# Editing a nanobody against an FCB group esterase

## Starting design

The target is an esterase from the FCB group, possibly a single domain of it: MAYTTNPIRVRYSDTDQMGYMHHSNYLRFFEIARLEWLSALKISYLEMEKNGIWLPVVSAKVAFKAPSYFDDELVVTVHLEAPPTASLLFSYQIHNQHQKQVCEGVTKLAFLDAQRQRPRRCPESLYKALTPYF

The starting binder is a 119-residue nanobody: QVKLQESGGGLVQPGGSLRLSCASSVPLNFLSTMGWYRQAPGKQRELVAGISNLGSTDYADSVKGRFTISRDDAKNTVFLQMNSLTTEDTAVYYCNAKGLVRGREKDYWGQGTQVTVSS

Backbone model:
Amino acid sequence: MAYTTNPIRVRYSDTDQMGYMHHSNYLRFFEIARLEWLSALKISYLEMEKNGIWLPVVSAKVAFKAPSYFDDELVVTVHLEAPPTASLLFSYQIHNQHQKQVCEGVTKLAFLDAQRQRPRRCPESLYKALTPYF
Amino acid sequence: QVKLQESGGGLVQPGGSLRLSCASSVPLNFLSTMGWYRQAPGKQRELVAGISNLGSTDYADSVKGRFTISRDDAKNTVFLQMNSLTTEDTAVYYCNAKGLVRGREKDYWGQGTQVTVSS
């Protein structure tokens, strides 16, 4: 199921000299969206890490569709594209307060066993928590 | 799967008010739109009011100015405030929600709550 964030307001610190939101901030907004998504599912990212399960971003793709300006209100819609395996594949769409799409992208995260420093499959507890949303 | 539970229906006199609630089994952030439909005996189900995940609202002409749809994300609930009720508002009211599942929009429906406007 797709998840839409609460509004995220573009601040002065998010903009560059040209008066536009700097393109790097869209990746930060993707991160906000996937963390909000996990929190809405009652999944603690911190507890996973304490249990030796890391979830680094291993790739990202971003397409910029329109500029964002100071004081815009953006919402991020995040999709988990398929049931988790050894990775999570997220897609994102960002819309402004006028319902115009300003950005889209994809991130891939991989499950890592922190102690062994090796890839692993999605934890069963996380997989079960995600099942109602597929 | 998404489950929707309506409440707040009942019997009310003309000119009175009722507030319908629709509780979702999932956070409303997973739903692109939610709304209320109604069906009177012998009639087709019709849209009453809708609200999007961006806060945009839509109302049937027959209820504009009398009904207000709202959402409370913290409670996973959508409300329909119905004021200045008339006998023409008598119907079963159904909560509807839409979500994007595997790239396709899917509808979810509640079981309905009866609203009766009578002297």
């Amino acid at each position: 199921m797709a998840y839409t964030t609460n509004p995220i307001r573009v601040r002065y610190s998010d903009t560059d000299q040209m008066g536009y939101m700097h393109h790097s901030n869209y990746l930060r907004f993707f991160e906000i969206a996937r963390l909000e998504w996990l929190s809405a599912l009652k999944i603690s990212y911190l507890e996973m890490e304490k249990n030796g399960i890391w979830l680094p971003v291993v790739s990202a793709k971003v397409a910029f569709k329109a500029p964002s300006y100071f004081d815009d209100e953006l919402v991020v819609t995040v999709h988990l594209e398929a049931p988790p395996t050894a990775s999570l594949l997220f897609s994102y769409q960002i819309h402004n307060q006028h319902q115009k799409q300003v950005c889209e992208g994809v991130t891939k995260l991989a499950f890592l066993d922190a102690q062994r420093q090796r890839p692993r499959r999605c934890p069963e507890s996380l997989y079960k928590a995600l099942t109602p949303y597929f | 799967q998404v489950k929707l539970q309506e409440s707040g229906g009942g019997l009310v006199q003309p000119g009175g008010s009722l507030r319908l609630s629709c509780a979702s089994s999932v956070p409303l952030n997973f739903l692109s739109t939610m709304g209320w439909y109604r069906q009177a005996p012998g009639k087709q189900r019709e849209l009453v009011a809708g609200i999007s995940n961006l806060g945009s609202t839509d109302y049937a002409d027959s209820v504009k100015g009398r009904f207000t749809i709202s959402r409370d994300d913290a409670k996973n609930t959508v409300f329909l405030q119905m004021n200045s009720l008339t006998t023409e508002d008598t119907a079963v009211y159904y909560c509807n929600a839409k979500g994007l599942v595997r790239g396709r929009e899917k509808d979810y429906w509640g079981q309905g709550t009866q609203v009766t406007v009578s002297s």

Structures and outcomes here are computational: a prediction, not an assay, decides each result. Numbering is sequential along each chain, not by an antibody scheme. Edited positions are always the binder's, and the residues they contact are the target's.

The nanobody sits over the target's N-terminus. In CDR1, Phe30 lies against target Met1, Tyr3, Trp37, Leu41 and Tyr133, Val26 meets Tyr133, and Asn29 hydrogen-bonds to Thr4. In CDR2, Asn53 also bonds to Thr4, and Leu54 rests on Val75 and Gln99. In CDR3, Leu100 pairs its backbone with Ala2, while Tyr108 joins framework Val2 against Met1.

## Trial 1: N53P

Asn53 in CDR2 touches target Thr4 and hydrogen-bonds to it. With proline there, the design ranks lower, and the model cannot place it reliably. Proline donates no hydrogen bond, which may matter in this version of the loop.

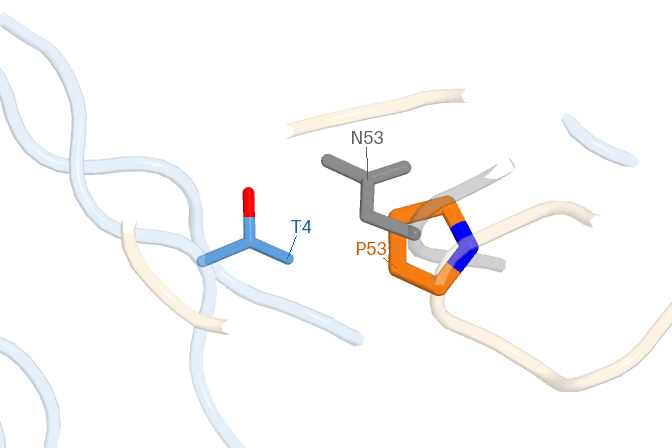
N53P beside target Thr4, with the old side chain gray, the new one orange and target residues blue. Dashes in these pictures mark polar contacts in a single prediction; the discussion ignores those that don't recur across predictions.

## Trial 2: V101L, Y108V

In CDR3, Val101 grazes target Met1 and Phe134, and Tyr108 lies against Met1. Predicted affinity is much lower, with no dependable pose. Valine may be too short to cover Met1, though V101L could also contribute.

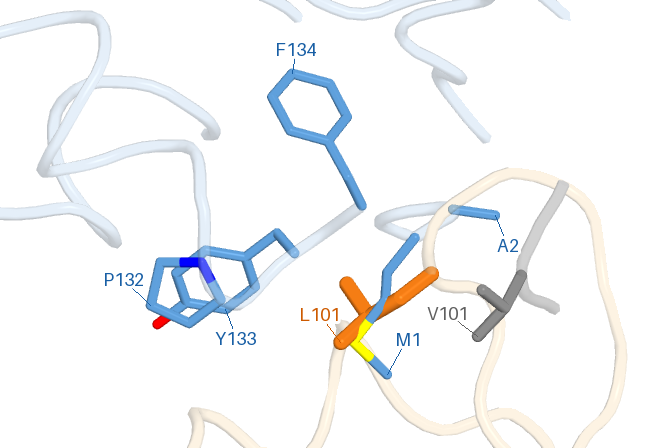
V101L overlaid on the earlier pose, near target Met1, Tyr133 and Phe134.

## Trial 3: F30M, L54G, L100K, G103R

Phe30 fills the hydrophobic patch around target Tyr3, Leu54 meets Val75 and Gln99, Leu100 pairs with Ala2, and Gly103 has no lasting partner. The set is predicted to impair binding severely and leaves the placement uncertain. Nonpolar contacts in all three CDRs change together, so no single cause stands out.

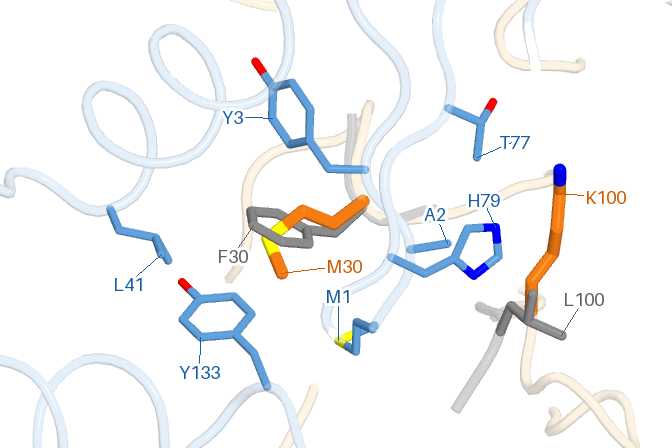
F30M and L100K overlaid on the earlier pose, near target Ala2, Tyr3 and Leu41.

## Trial 4: N29V, G99H, V101G, R102T

Asn29 rests on target Tyr3 and bonds to Thr4, while Gly99, Val101 and Arg102 of CDR3 only brush Met1 or Phe134. This variant ranks far lower, and no credible complex emerges. Losing the Asn29 amide or reshaping CDR3 could each be responsible.

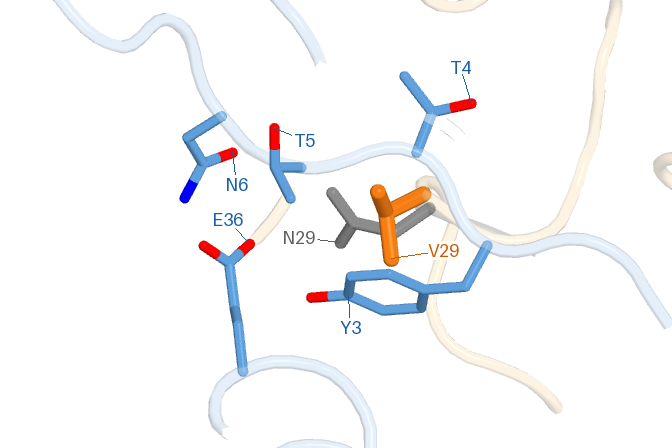
N29V overlaid on the earlier pose, near target Tyr3, Thr4 and Asn6.

## Trial 5: L54W, G55R

In CDR2, Leu54 touches target Val75 and Gln99, and Gly55 makes no steady contact. Predicted affinity is higher, and the pair becomes the running best.

Trp54 spreads across Glu73, Val75, His95, Asn96, Gln97 and Gln99 and hydrogen-bonds to the Glu73 backbone, while Arg55 bonds to Asn6. Binder Val26 leaves Tyr133, and Asn53 loses its bond to Thr4. The broad indole and long arginine probably reach enough new surface to outweigh those losses, though their shares are not separated.

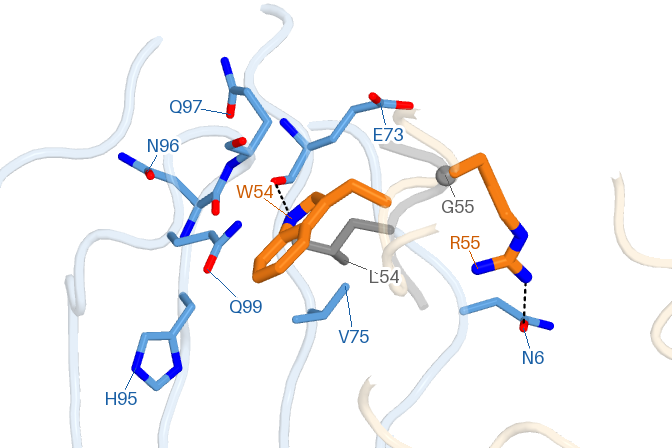
L54W and G55R near target Asn6, Glu73 and Val75, with the old binder overlaid on the new pose.

## Trial 6: N53G, W54F

Asn53 now simply leans on target Thr4, next to the broad footprint of Trp54. The edited design ranks lower. Gly53 loses contact, and Phe54 keeps only Val75, His95 and Gln99. A smaller ring lacking the indole NH is a likely cost, and glycine may loosen the loop.

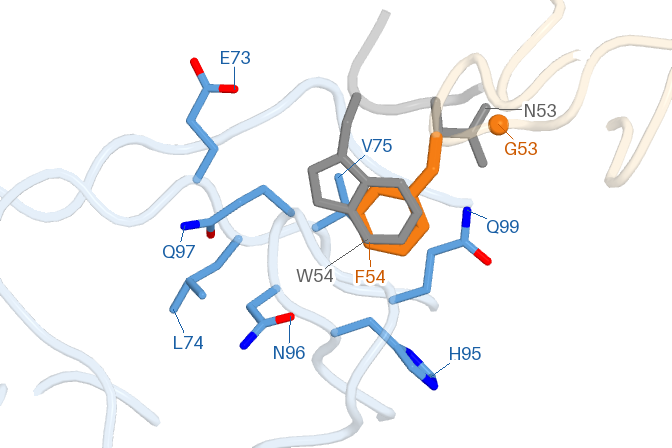
W54F and N53G, with target Glu73, Val75, His95 and Gln99.

## Trial 7: F30M, W54Y

These edits replace Phe30, on the patch around target Tyr3, and Trp54, on the surface around Val75. Predicted affinity is far lower, and the binder's position is unresolved. Flexible methionine and the smaller tyrosine ring may each fill their site less well.

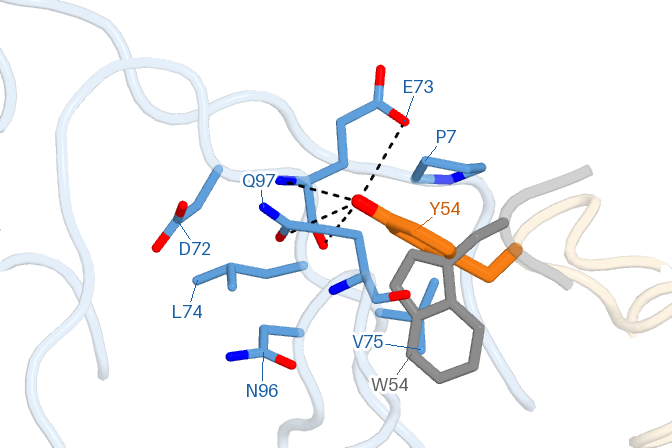
W54Y near target Glu73, Val75, Asn96 and Gln97.

## Trial 8: Y108W

Tyr108 in CDR3 lies against target Met1. Tryptophan here is predicted to impair binding. It only skims Met1, and although binder Asn53 regains its bond to Thr4, Trp54 loses its bond to Glu73. The bulkier ring may shift the whole nanobody.

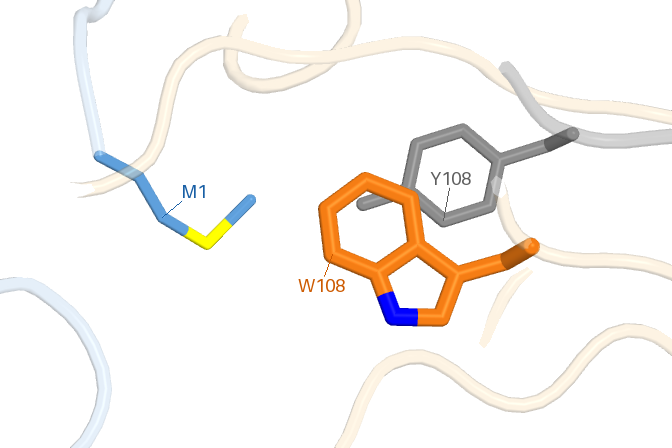
Y108W beside target Met1.

## Trial 9: F30M, R55Y

Phe30 occupies the hydrophobic patch, and Arg55 bonds to target Asn6. The pair ranks much lower and yields no trustworthy pose. Every variant with F30M has fallen sharply, which suggests the ring matters, but each carries other edits too.

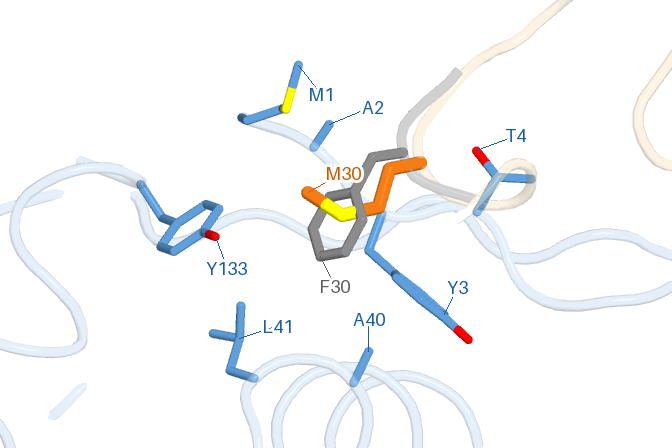
F30M overlaid on the earlier pose, near target Tyr3, Leu41 and Tyr133.

## Trial 10: N53P

Asn53, now followed by Trp54 and Arg55, touches target Thr4 without a hydrogen bond. Proline is predicted to improve binding and joins the running best.

Pro53 makes only light contact with Thr4, Pro7 and Val75, so contacts alone do not explain the gain. Unlike in trial 1, there is no bond to give up, and proline may stiffen the loop in a shape that suits its new neighbors.

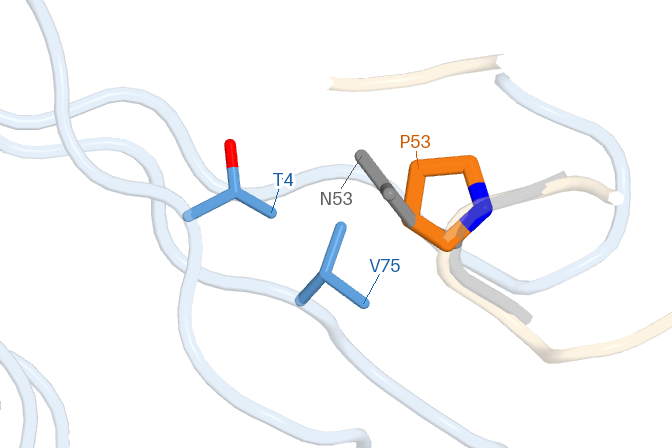
N53P near target Thr4 and Val75.

## Trial 11: P53Y, R55K

Pro53 brushes target Thr4, Pro7 and Val75, and Arg55 bonds to Asn6. Predicted affinity is much lower after these edits. Tyr53 settles against Thr4 and Val75, but Lys55 finds no partner, and binder Trp54 loses both His95 and its Glu73 bond. Tyrosine may displace the loop, and keeping a positive charge does not preserve the Asn6 bond.

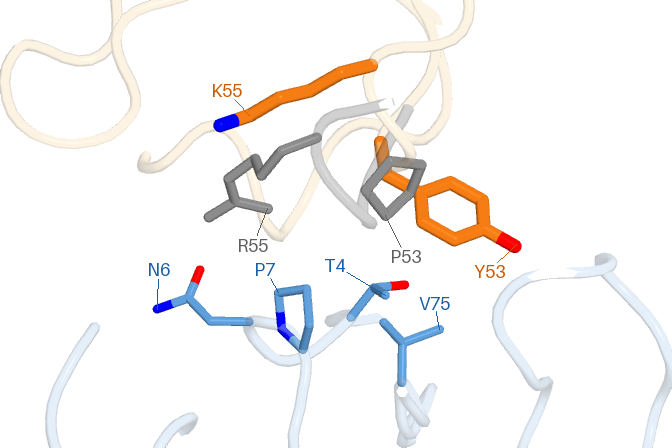
P53Y and R55K near target Thr4, Asn6 and Val75.

## Trial 12: L100I

Leu100 in CDR3 rests on target Ala2 and pairs with its backbone. The ranking is essentially unchanged, so the running best keeps leucine. Ile100 retains both interactions, as expected for a nonpolar side chain of equal size.

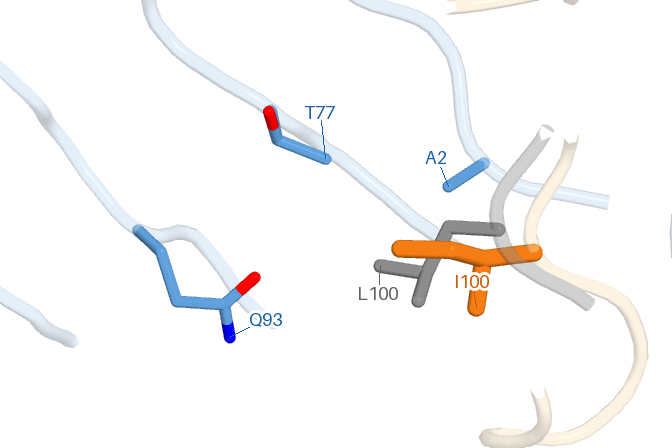
L100I near target Ala2, Thr77 and Gln93.

## Trial 13: W54P

Trp54 covers the surface around target Val75 and bonds to the Glu73 backbone. Proline ranks far lower. It touches Pro7, Val75, Asn96 and Gln97 but gives up Glu73, His95 and Gln99. Binder Arg55 trades Asn6 for a salt bridge with Glu73, close to the like charge of target Arg9. This single edit is the clearest sign that the indole's area and hydrogen bond count, though proline also constrains the backbone.

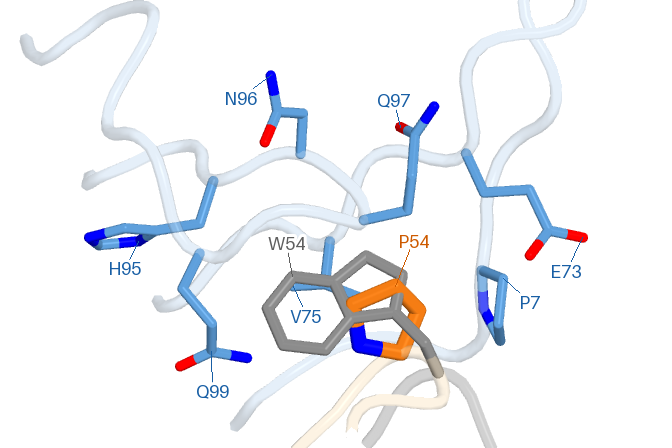
W54P near target Pro7, Glu73, Val75 and Gln97.

## Trial 14: P53L, W54L

Pro53 lightly meets target Thr4, and Trp54 spans Glu73 to Gln99 across the neighboring strands. Two leucines are predicted to impair binding greatly, with no reliable placement. They probably supply neither the stiffness of proline nor the flat face of tryptophan.

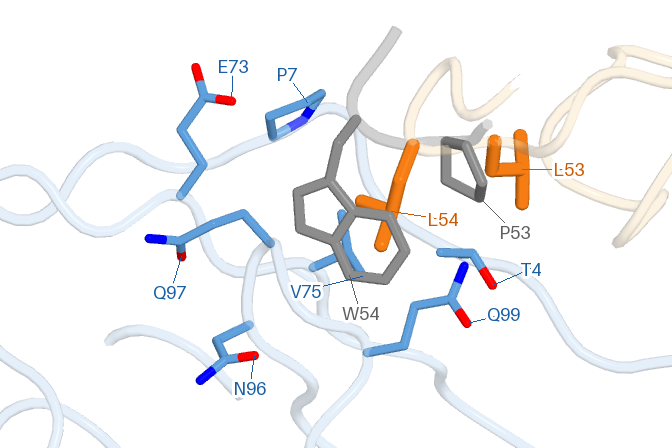
W54L and P53L near target Thr4, Glu73 and Val75.

## Trial 15: L100F, Y108E

Leu100 and Tyr108 lie against target Ala2 and Met1, respectively. Predicted affinity is lower. Phe100 keeps the backbone bond but no longer nestles against Ala2, and Glu108 lets go of Met1. A carboxylate is a poor partner for methionine, and both lost contacts may contribute.

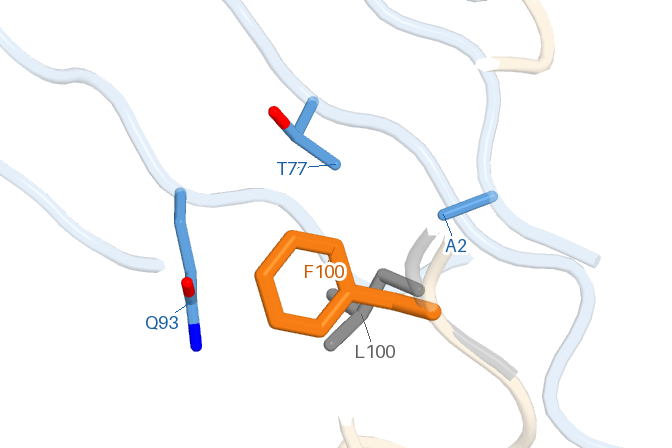
L100F near target Ala2, Thr77 and Gln93.

## Trial 16: L31F, W54R, L100I, K106E

Leu31 in CDR1 and Lys106 in CDR3 have no steady partners, while Trp54 covers the Val75 surface and Leu100 pairs with Ala2. The combination ranks far lower.

Arg54 merely grazes Val75 and Gln97, binder Arg55 loses Asn6, Ile100 keeps only its backbone bond, and Glu106 stays unengaged. New contacts, including Phe31 with target Met1 and Pro27 with Ala40, do not compensate. Losing the indole is the likeliest cause, given trial 13.

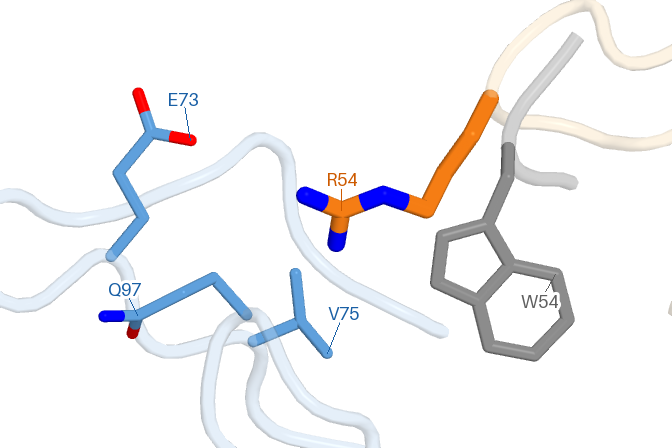
W54R near target Glu73, Val75 and Gln97, with the old binder overlaid on the new pose.

## Trial 17: P27N, M34L, S52N, L100I

Pro27 in CDR1 brushes target Ala40, Met34 in CDR1 and Ser52 in CDR2 make no lasting contact, and Leu100 pairs with Ala2. The design ranks higher, and all four edits are kept.

Asn27 sits more fully against Ala40, Asn52 just reaches Gln99, Leu34 stays off the interface, and Ile100 preserves the Ala2 contacts. Binder Asn29 swaps one bond to the Thr4 backbone for one to Tyr3. Since L100I alone was neutral, the gain probably involves the other edits, perhaps through a better seated CDR1.

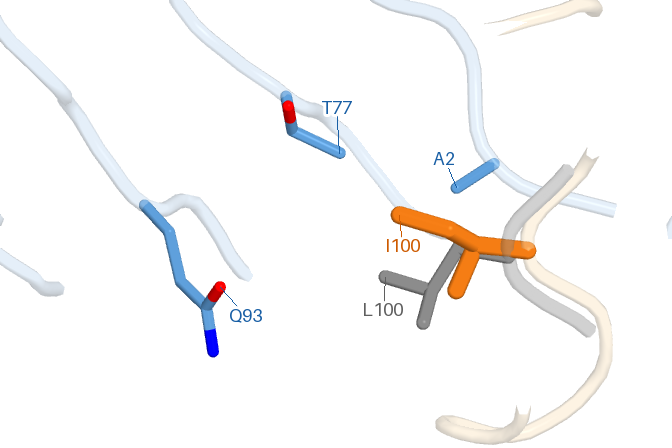
L100I beside target Ala2, Thr77 and Gln93.

## Final design

The overall best is the trial 17 design: QVKLQESGGGLVQPGGSLRLSCASSVNLNFLSTLGWYRQAPGKQRELVAGINPWRSTDYADSVKGRFTISRDDAKNTVFLQMNSLTTEDTAVYYCNAKGIVRGREKDYWGQGTQVTVSS

It carries P27N, M34L, S52N, N53P, L54W, G55R and L100I and ranks far higher than the start. Its predicted interface is moderately confident.

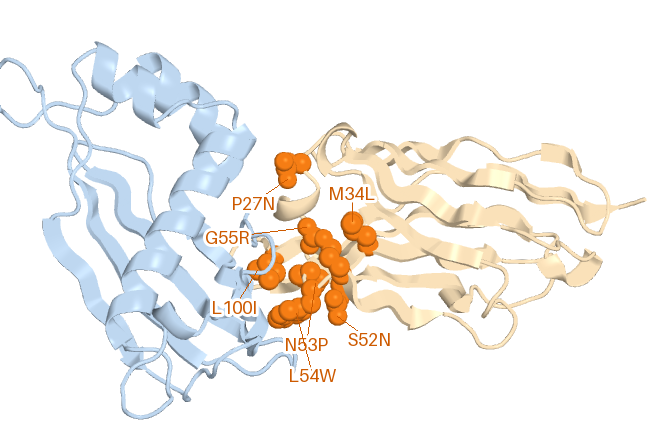
The final complex, with the target pale blue, the binder pale orange and side chains that differ from the start as orange spheres.

## What this target wants

The predictions favor large aromatic side chains at two sites. Binder Phe30 fills the patch formed by target Met1, Tyr3, Trp37, Ala40, Leu41 and Tyr133, although it was never edited alone. Binder Trp54 covers Val75 and its polar neighbors and bonds to the Glu73 and Asn96 backbones. Beside it, the predictions favor arginine at 55 to reach Asn6, and proline at 53 once Trp54 and Arg55 are present.

Along the target's N-terminus, the favored binder has asparagine at 29 for hydrogen bonds, leucine or isoleucine at 100 against Ala2, and tyrosine at 108 against Met1. The predictions argue against replacing Trp54, enlarging Tyr108, or combinations that remove Phe30 or Arg55. They also favor retesting an edit after its neighbors change, since N53P ranks lower in one loop and higher in another.